Designing a minibinder for the ribosomal silencing factor RsfS

This site on RsfS, from a Bacillota bacterium, poses a problem of mixed chemistry. Aromatic and aliphatic side chains spread across strands, helices and a loop, with charged groups close beside them. A binder has to cover the nonpolar surface while leaving those charges either water or a partner.

Target sequence: MENSAQRGAKVAARAADWRKAEDVLILKMPEIMADTEYFVICSAPTDVQVRAIVNSITGAMADEGFEILRHEGRGTTNWVLLDYGNVVVHVFLEEDRRYYDLERLWADAERIAWA

Starting binder, 80 residues: MSEEEKVELLLKVLDELERKLKEAGADPKWIRFVQYLKKIVDPPPTEQIHFLLVKIVKGFKKQYGIDVSDLLEKLKEFYA

A model of the two together, with the target as the first chain:
Amino acid sequence: MENSAQRGAKVAARAADWRKAEDVLILKMPEIMADTEYFVICSAPTDVQVRAIVNSITGAMADEGFEILRHEGRGTTNWVLLDYGNVVVHVFLEEDRRYYDLERLWADAERIAWA
Amino acid sequence: MSEEEKVELLLKVLDELERKLKEAGADPKWIRFVQYLKKIVDPPPTEQIHFLLVKIVKGFKKQYGIDVSDLLEKLKEFYA
């Protein structure tokens, strides 16, 4: 059975995909990430697309009753971080995703199917 | 706090965390992980790295039993 955190991660991933985000991933985080269970990672090639994806995610998550706790990168498109507690969403400009390479940092993390 | 001061603060925390993990005998993959974070903190995605660092410091305290009180106090200065 899917818990609330996994449901939230899938809501975010599907909202990102709806707005054509690239390479949408859900990672099951290791225990060292404290109370964070999932990262959702995606990217887009332009500022406009990044903002559209962020808006799609925040709207969908709010509609499903998930409270946003923190929004880093507000006013920028390079790396936007949306903190929902047990789910954290990362929306990158494509080139910055390659530079920061978060999925390599968490290469051992399980990837969760969401489609 | 200036972006340069934020970077310096995060690097100091990462250096000390690396030292504590080595002393605790942590899995070498976590040493390499901390070393990689030091490389990407500049140029500054400092708020995002700060967020991650708060999470991992707490997690390493739980997993390895290290005293991180000084690290957490320093991380609070980021937004002071």
């Amino acid at each position: 059975m899917e818990n609330s955190a996994q449901r939230g991660a899938k809501v975010a991933a599907r909202a990102a995909d709806w707005r054509k985000a690239e390479d949408v991933l859900i990672l099951k985080m290791p225990e060292i990430m404290a109370d964070t269970e999932y990262f959702v990672i995606c990217s887009a090639p332009t500022d406009v697309q990044v903002r559209a994806i962020v808006n799609s995610i925040t709207g969908a998550m709010a509609d499903e009753g998930f409270e946003i706790l923190r929004h880093e990168g507000r006013g920028t498109t390079n790396w936007v971080l949306l903190d929902y507690g047990n789910v954290v969403v990362h929306v990158f400009l494509e080139e910055d995703r390659r530079y920061y390479d978060l999925e390599r940092l968490w290469a051992d993390a399980e990837r969760i199917a969401w489609a | 706090m200036s972006e340069e001061e934020k970077v310096e603060l995060l690097l100091k925390v990462l250096d000390e965390l690396e030292r504590k993990l080595k002393e605790a005998g942590a899995d070498p993959k976590w040493i390499r992980f901390v070393q990689y974070l030091k490389k990407i903190v500049d140029p500054p995605p400092t708020e995002q790295i700060h967020f991650l660092l708060v999470k991992i410091v707490k997690g390493f305290k739980k997993q390895y039993g290290i005293d991180v009180s000084d690290l957490l106090e320093k991380l609070k200065e980021f937004y002071a």

The structures and binding outcomes described here are all computed predictions, with no laboratory measurement behind them.

At the start, the binder's second helix lies against target Ile32, Tyr100, Leu105 and Trp106, and its Lys29 pairs with target Asp108. The third helix covers the target's strands around Trp79 and Leu81 and reaches the loop carrying Ile32 and Met33. Each variant is made from the best design so far, called the parent, and compared with it. Replacements always refer to the binder.

1. Y36H leaves predicted binding about the same. In helix 2, Tyr36 rests against target Leu105. Histidine keeps that contact and adds hydrogen bonds to target Arg104 and the backbone of Tyr100. These may only repay the cost of taking polar groups out of water. The starting design remains the parent.

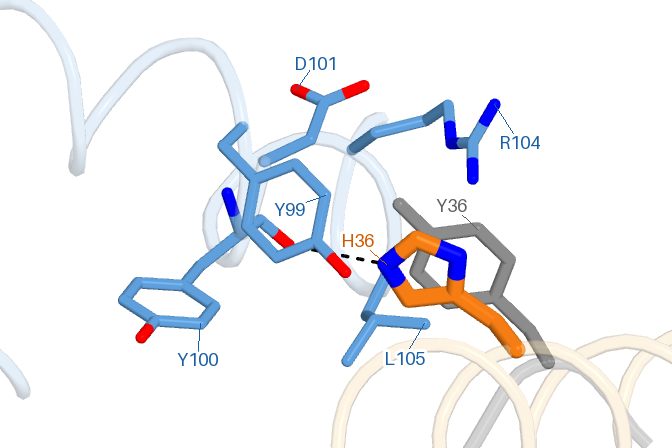
Y36H near target Tyr100, Arg104 and Leu105, with the old side chain in gray, the new one in orange and target residues in blue. In every panel, a dashed line is a polar contact in that particular model; the description keeps to bonds found in a majority of the models.

2. F33V with P44A is predicted to strengthen binding. In helix 2, Phe33 touches target Leu105 and Trp106, whereas the smaller valine reaches only Leu105. Binder Trp30 and Ile56 now meet target Trp106 instead. In the binder's loop, Ala44 settles against target Tyr100, where proline had no lasting contact. The surfaces may fit more closely, though neither replacement can be credited alone. Both are carried forward.

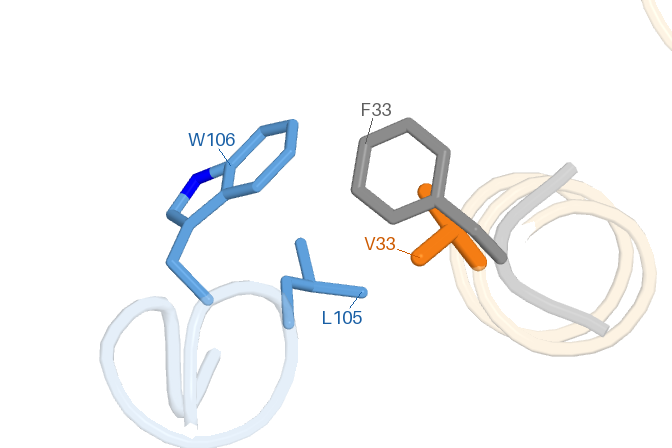
F33V beside target Leu105 and Trp106.

3. With P45M and Y79N, the modelled interaction is essentially unchanged. Met45 keeps the loop proline's contacts with target Trp79 and Tyr100 and adds Asn78, while Asn79 in binder helix 4 gives up a marginal touch on target Glu72. Binder Asp42 gains a hydrogen bond to target Tyr100, but its neighbors Pro43 and Ala44 lose packing, so the changes may cancel. The parent stays.

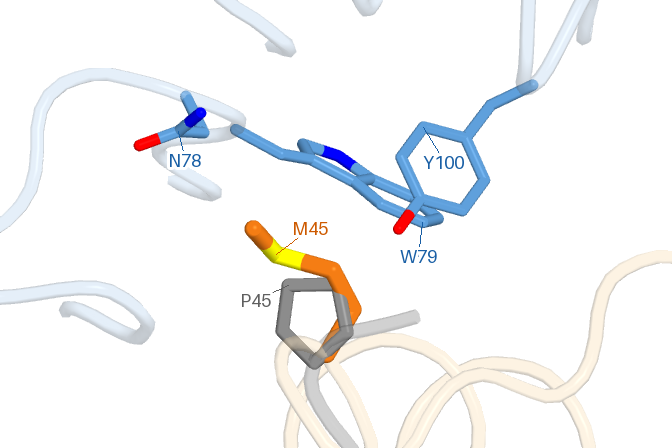
P45M with target Asn78, Trp79 and Tyr100.

4. The variant carrying Q48R, I49G and L52W, all in helix 3, is predicted to bind far more weakly. Arg48 retains glutamine's contacts, but Gly49 loses target Trp79, and glycine generally destabilizes helices. Leu52 sits on target Phe39 and Trp79; tryptophan leaves Trp79 and spreads to Met33, Leu102, Leu105 and Trp106. Binder Tyr36 and Pro45 also lose contacts. The large ring may wedge the surfaces apart, although the three effects cannot be separated. None is kept.

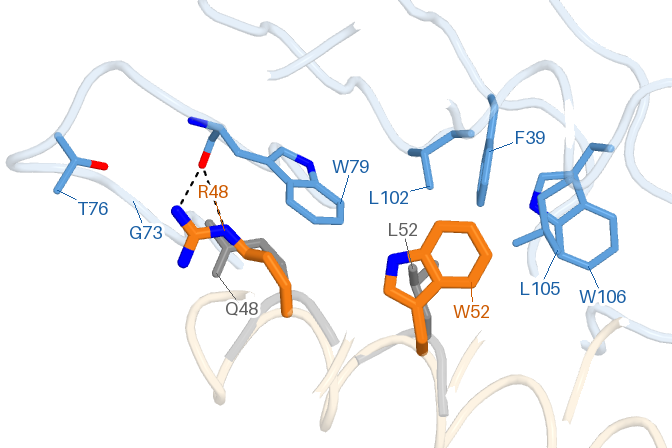
L52W and Q48R among target Phe39, Trp79, Leu102, Leu105 and Trp106.

5. K55V with G59L gives a much poorer predicted binder. In helix 3, Val55 still touches target Met33 but cannot make lysine's hydrogen bond to Thr36. Leu59 presses on target Ile32 and Met33, where glycine only grazed Ile32, and binder Trp30 and Phe60 lose their hold on that loop. One possible reading is that leucine crowds out established packing. The pair is dropped.

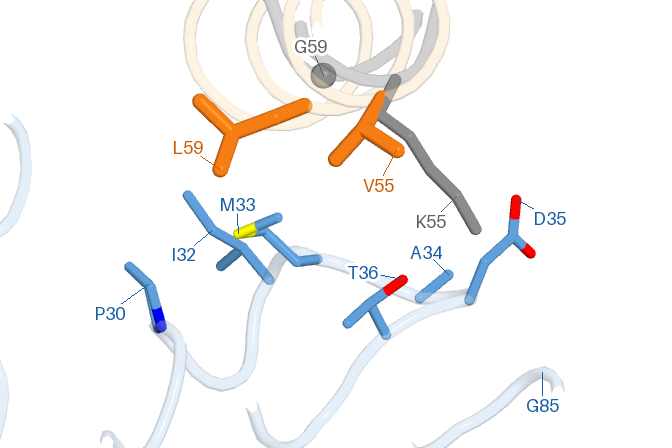
K55V and G59L along target Ile32, Met33 and Thr36.

6. Y36F and Q48K together are predicted to weaken binding greatly. Without its hydroxyl, binder residue 36 loses a hydrogen bond to the backbone of target Tyr99, though the ring meets Tyr100 and Leu105. Lys48 keeps glutamine's partners, yet binder Ile49 and Leu52 come away from target Trp79, and binder Pro45 from target Tyr100. A positive charge may sit poorly on this nonpolar patch, which would also fit Arg48, but neither is tested alone. The parent stands.

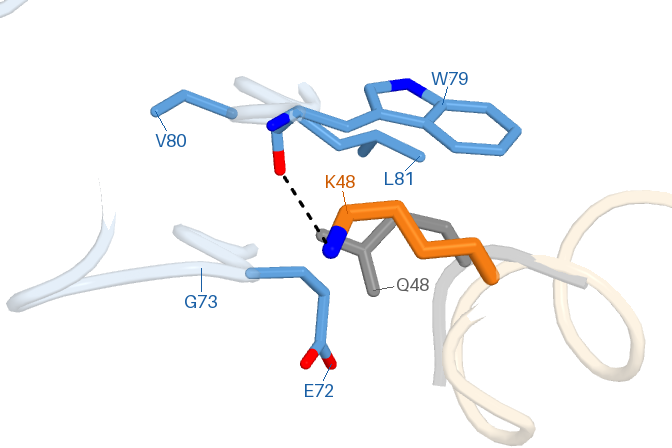
Q48K near target Glu72, Trp79 and Leu81.

7. Q48I is predicted to bind more tightly. Isoleucine keeps glutamine's packing against target Trp79 and Leu81, while giving up the Glu72 contact and the hydrogen bond to the Trp79 backbone. Binder Ile40 and Ala44 now reach target Trp79, and the backbone of binder Pro43 hydrogen-bonds to target Tyr100, although binder Tyr36, Pro45 and Ile49 shed contacts. This isolated replacement suggests that nonpolar cover suits the patch better than an amide does. It joins the parent.

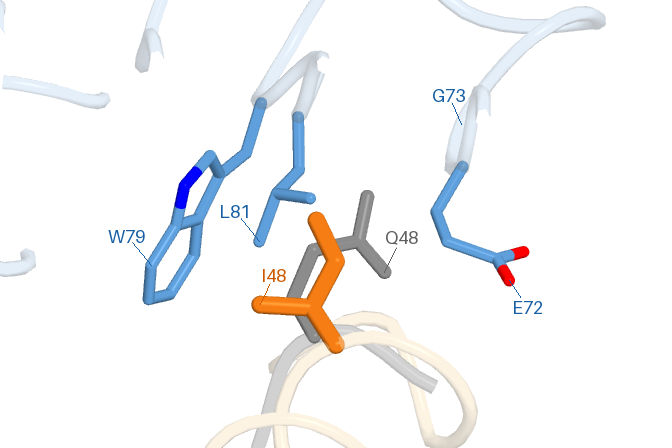
Q48I near target Glu72, Trp79 and Leu81.

8. K58E makes no appreciable difference to predicted binding. Lys58 in helix 3 has no steady partner, and glutamate merely brushes target Ala34, so the charge probably remains in water. Binder Val33 picks up target Trp106 without evident benefit, and lysine is retained.

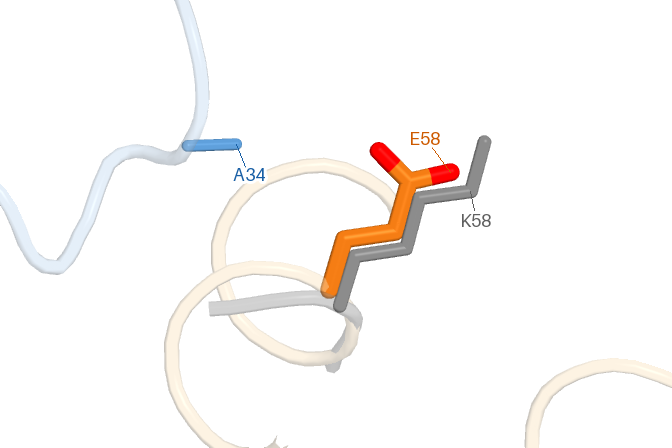
K58E beside target Ala34.

9. After K62Q, the modelled interaction is about as strong as before. This helix 3 position goes from no regular contact to a glancing one with target Ala34. Elsewhere, binder Lys55 gains packing on target Met33, and binder Trp30 loses target Pro30. The position seems peripheral, and the parent is unchanged.

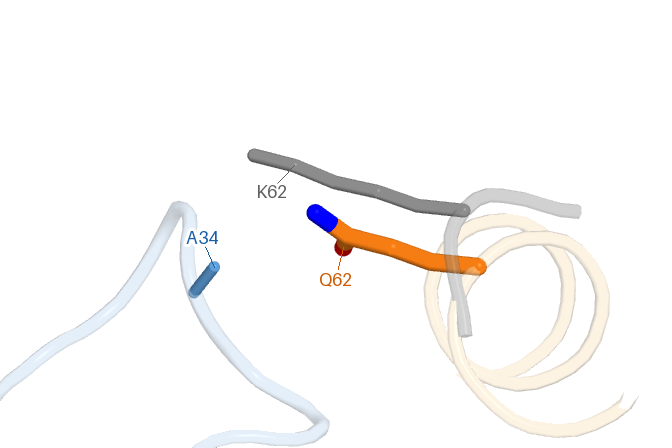
K62Q beside target Ala34.

10. Combining F60S, Q63K and A80Q yields a better predicted binder. In helix 3, Phe60 and Gln63 both lean on target Ile32. Serine withdraws from it, and Lys63 turns to a salt bridge with target Glu31. Binder Lys29 and Val33 now cover target Ile32, and binder Trp30 meets target Glu31. The binder's last residue has no steady contact in either form. The gain could come from the charge pair or from helix 2 settling onto the loop. All three are carried forward.

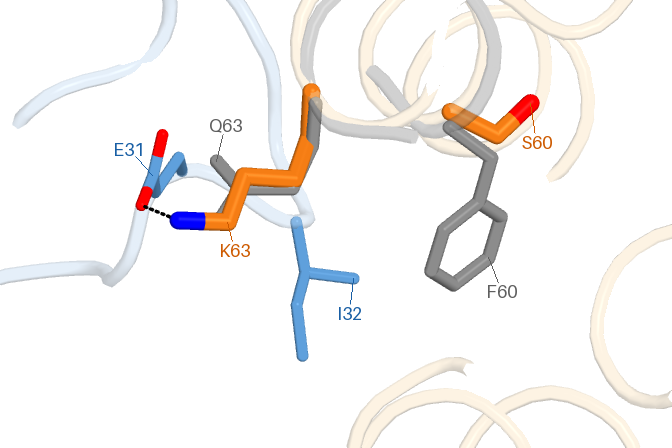
Q63K and F60S with target Glu31 and Ile32.

11. E47G is predicted to bind about as well as the parent. Glu47 in helix 3 only skims target Glu72. With glycine there, both its backbone and binder His50 form hydrogen bonds to target Arg70. Glycine's flexibility may offset what these bonds offer, and it is not adopted.

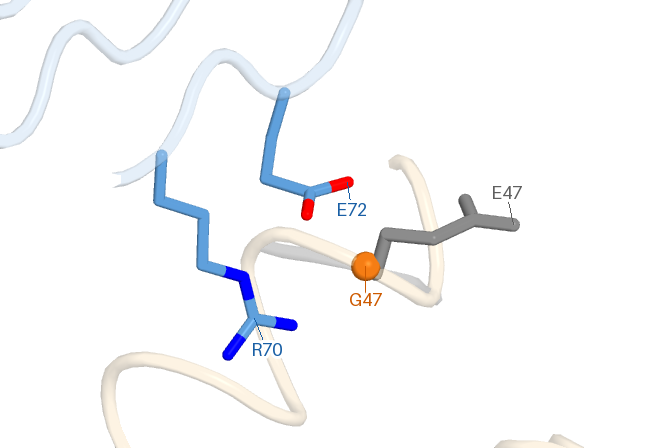
E47G with target Arg70 and Glu72.

12. K63L has little effect on predicted affinity. Leucine loses the salt bridge but lies against target Glu31 and Ile32. Binder Lys29 and Val33 release target Ile32, while binder Trp30 trades target Glu31 for Pro30 and Trp106. Packing can apparently substitute for the charge pair, which cautions against crediting variant 10 to that bridge alone. Lys63 stays.

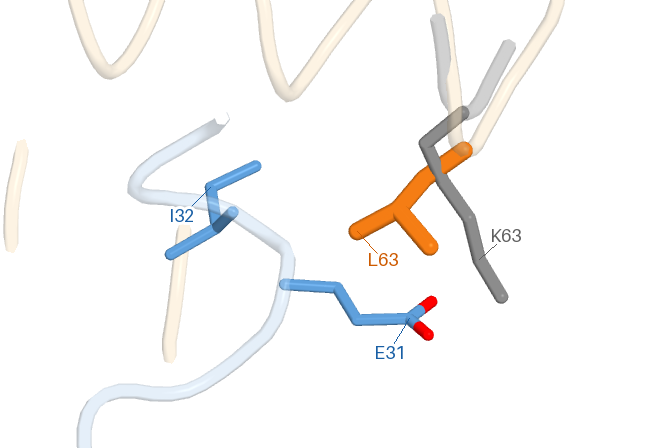
K63L with target Glu31 and Ile32.

13. Pairing E47G with I56L leaves modelled binding level. Gly47 and binder His50 again bond to target Arg70. In helix 3, Leu56 only grazes target Ile32 and Met33, against which isoleucine sits firmly. A small gain and a small loss may balance, or both may be negligible. Neither replacement is kept.

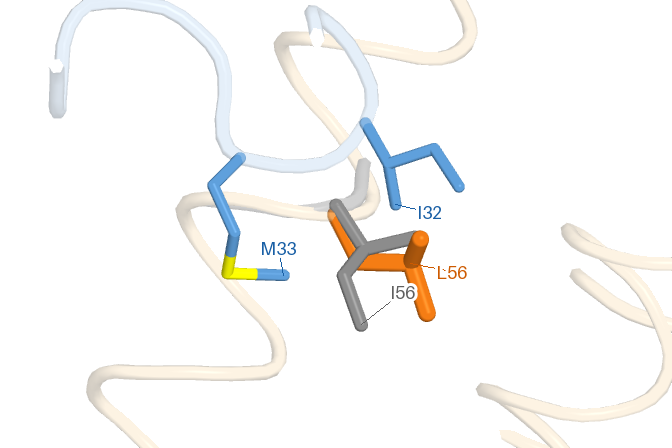
I56L beside target Ile32 and Met33.

14. E47G with L53A is predicted to neither strengthen nor weaken binding. The hydrogen bonds to target Arg70 return, and binder Lys29 slips off target Ile32. Position 53 in helix 3 makes no lasting target contact as leucine or alanine, which may explain why shortening it is tolerated. The parent carries on.

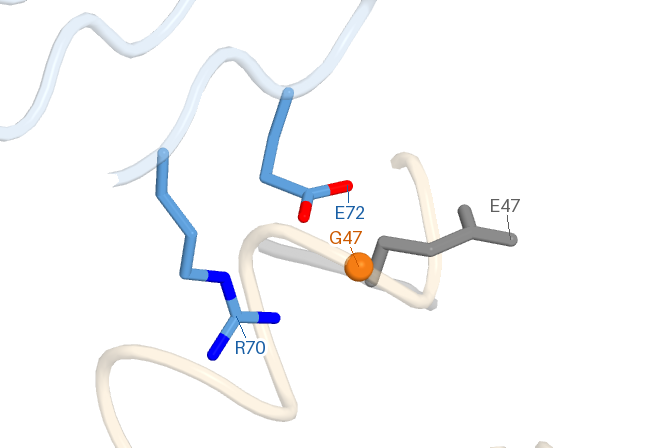
E47G near target Arg70 and Glu72.

15. E3R, I56L and K58E together produce a comparable predicted binder. Position 3 in helix 1 has no steady partner before or after. Leu56 holds target Met33 but not Ile32, Glu58 approaches the like charge of target Asp35, and binder Lys55 loses its hydrogen bond to target Thr36. These changes look unfavorable, so the contacts do not explain the even result. None is taken up.

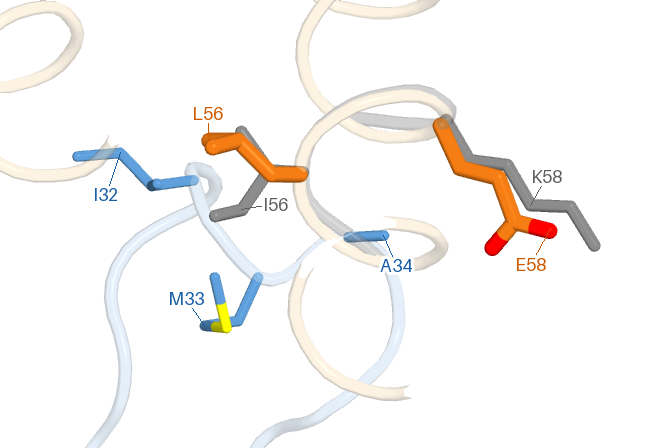
I56L and K58E along target Ile32, Met33 and Ala34.

16. K62Q, made in the current parent, again leaves predicted binding where it was. Lysine has no stable partner and glutamine scarcely reaches target Ala34, consistent with a position at the rim of the interface. Lys62 remains.

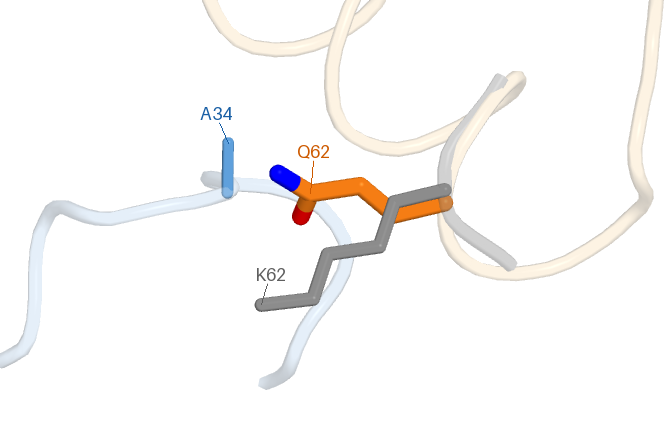
K62Q near target Ala34.

17. With P45N, L52Y and K63N, the modelled interaction gets weaker. Asn45 loses proline's packing on target Trp79, and Asn63 touches target Glu31 without a salt bridge. Tyr52 keeps target Trp79, adds Met33 and Phe39, and hydrogen-bonds to His90. Bonds to target Arg70 also appear, but binder Lys29, Tyr36 and Pro43 lose packing. As in variant 4, a large ring at binder position 52 may disturb the wider fit, though the other replacements could contribute. The variant is set aside.

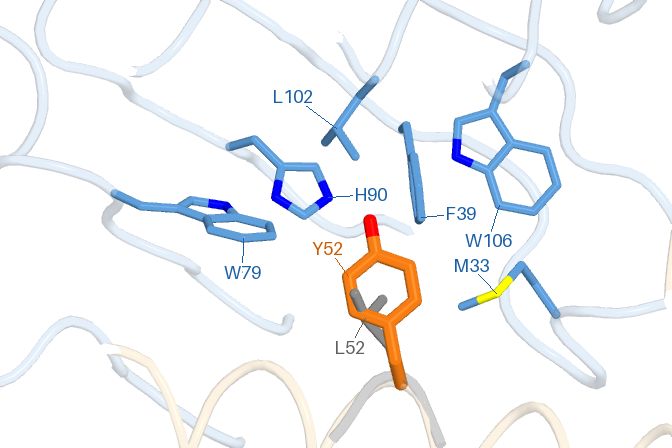
L52Y among target Met33, Phe39, Trp79 and His90.

18. P43I with K58L is predicted to bind worse. Ile43 preserves proline's contact with target Tyr99 and its backbone hydrogen bond to Tyr100, and adds packing on Tyr100. Leu58, like lysine, hardly reaches target Ala34, and binder Lys29 loses target Ile32. The contacts offer little explanation; a less rigid loop or an exposed leucine might be responsible. The parent is retained.

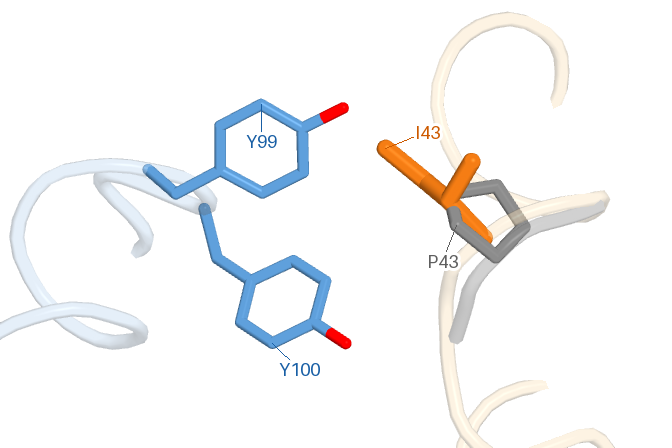
P43I beside target Tyr99 and Tyr100.

The best design overall is variant 10, which carries F33V, P44A, Q48I, F60S, Q63K and A80Q. It is predicted to bind far better than the starting design, and its interface is modelled with confidence.

Final sequence: MSEEEKVELLLKVLDELERKLKEAGADPKWIRVVQYLKKIVDPAPTEIIHFLLVKIVKGSKKKYGIDVSDLLEKLKEFYQ

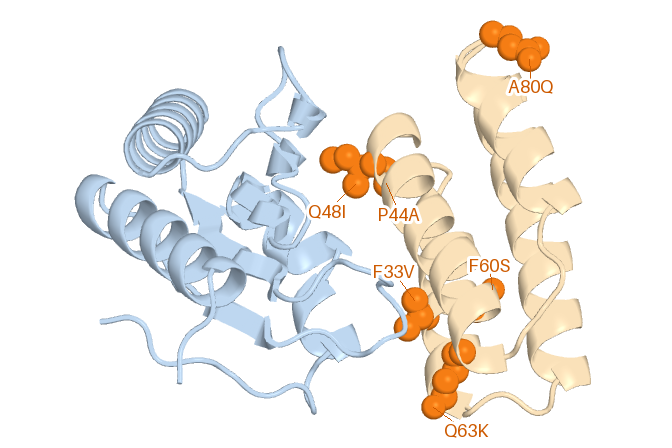
The whole final complex, with the target in pale blue, the binder in pale orange and the side chains that differ from the start as orange spheres.

The predictions favor moderately sized nonpolar side chains over the target's strands. Binder Ile48, the one improvement isolated on its own, covers target Trp79 and Leu81, flanked by binder Phe51 and Leu52. Binder Ile40 and the compact loop residues Pro43, Ala44 and Pro45 fit around target Trp79, Tyr99 and Tyr100, with the loop's backbone supplying hydrogen bonds. Binder Val33 and Tyr36 offer a small aliphatic group and a phenolic ring to the patch of target Leu102, Leu105 and Trp106.

At the target's Ile32 and Met33, the favored design packs binder Trp30 and Ile56 against the loop. Binder Lys29, Lys55 and Lys63 meet target Asp108, Asp35 and Glu31 respectively, although leucine serves about equally at position 63. Extra hydrogen bonds to target Arg70 or Arg104 bring no predicted gain.

The predictions argue against a positive charge at binder position 48, a large ring at 52, and the pairs K55V with G59L and P43I with K58L, though each warning rests on combined replacements. Overall, they favor side chains that fit while letting their neighbors stay seated on the target.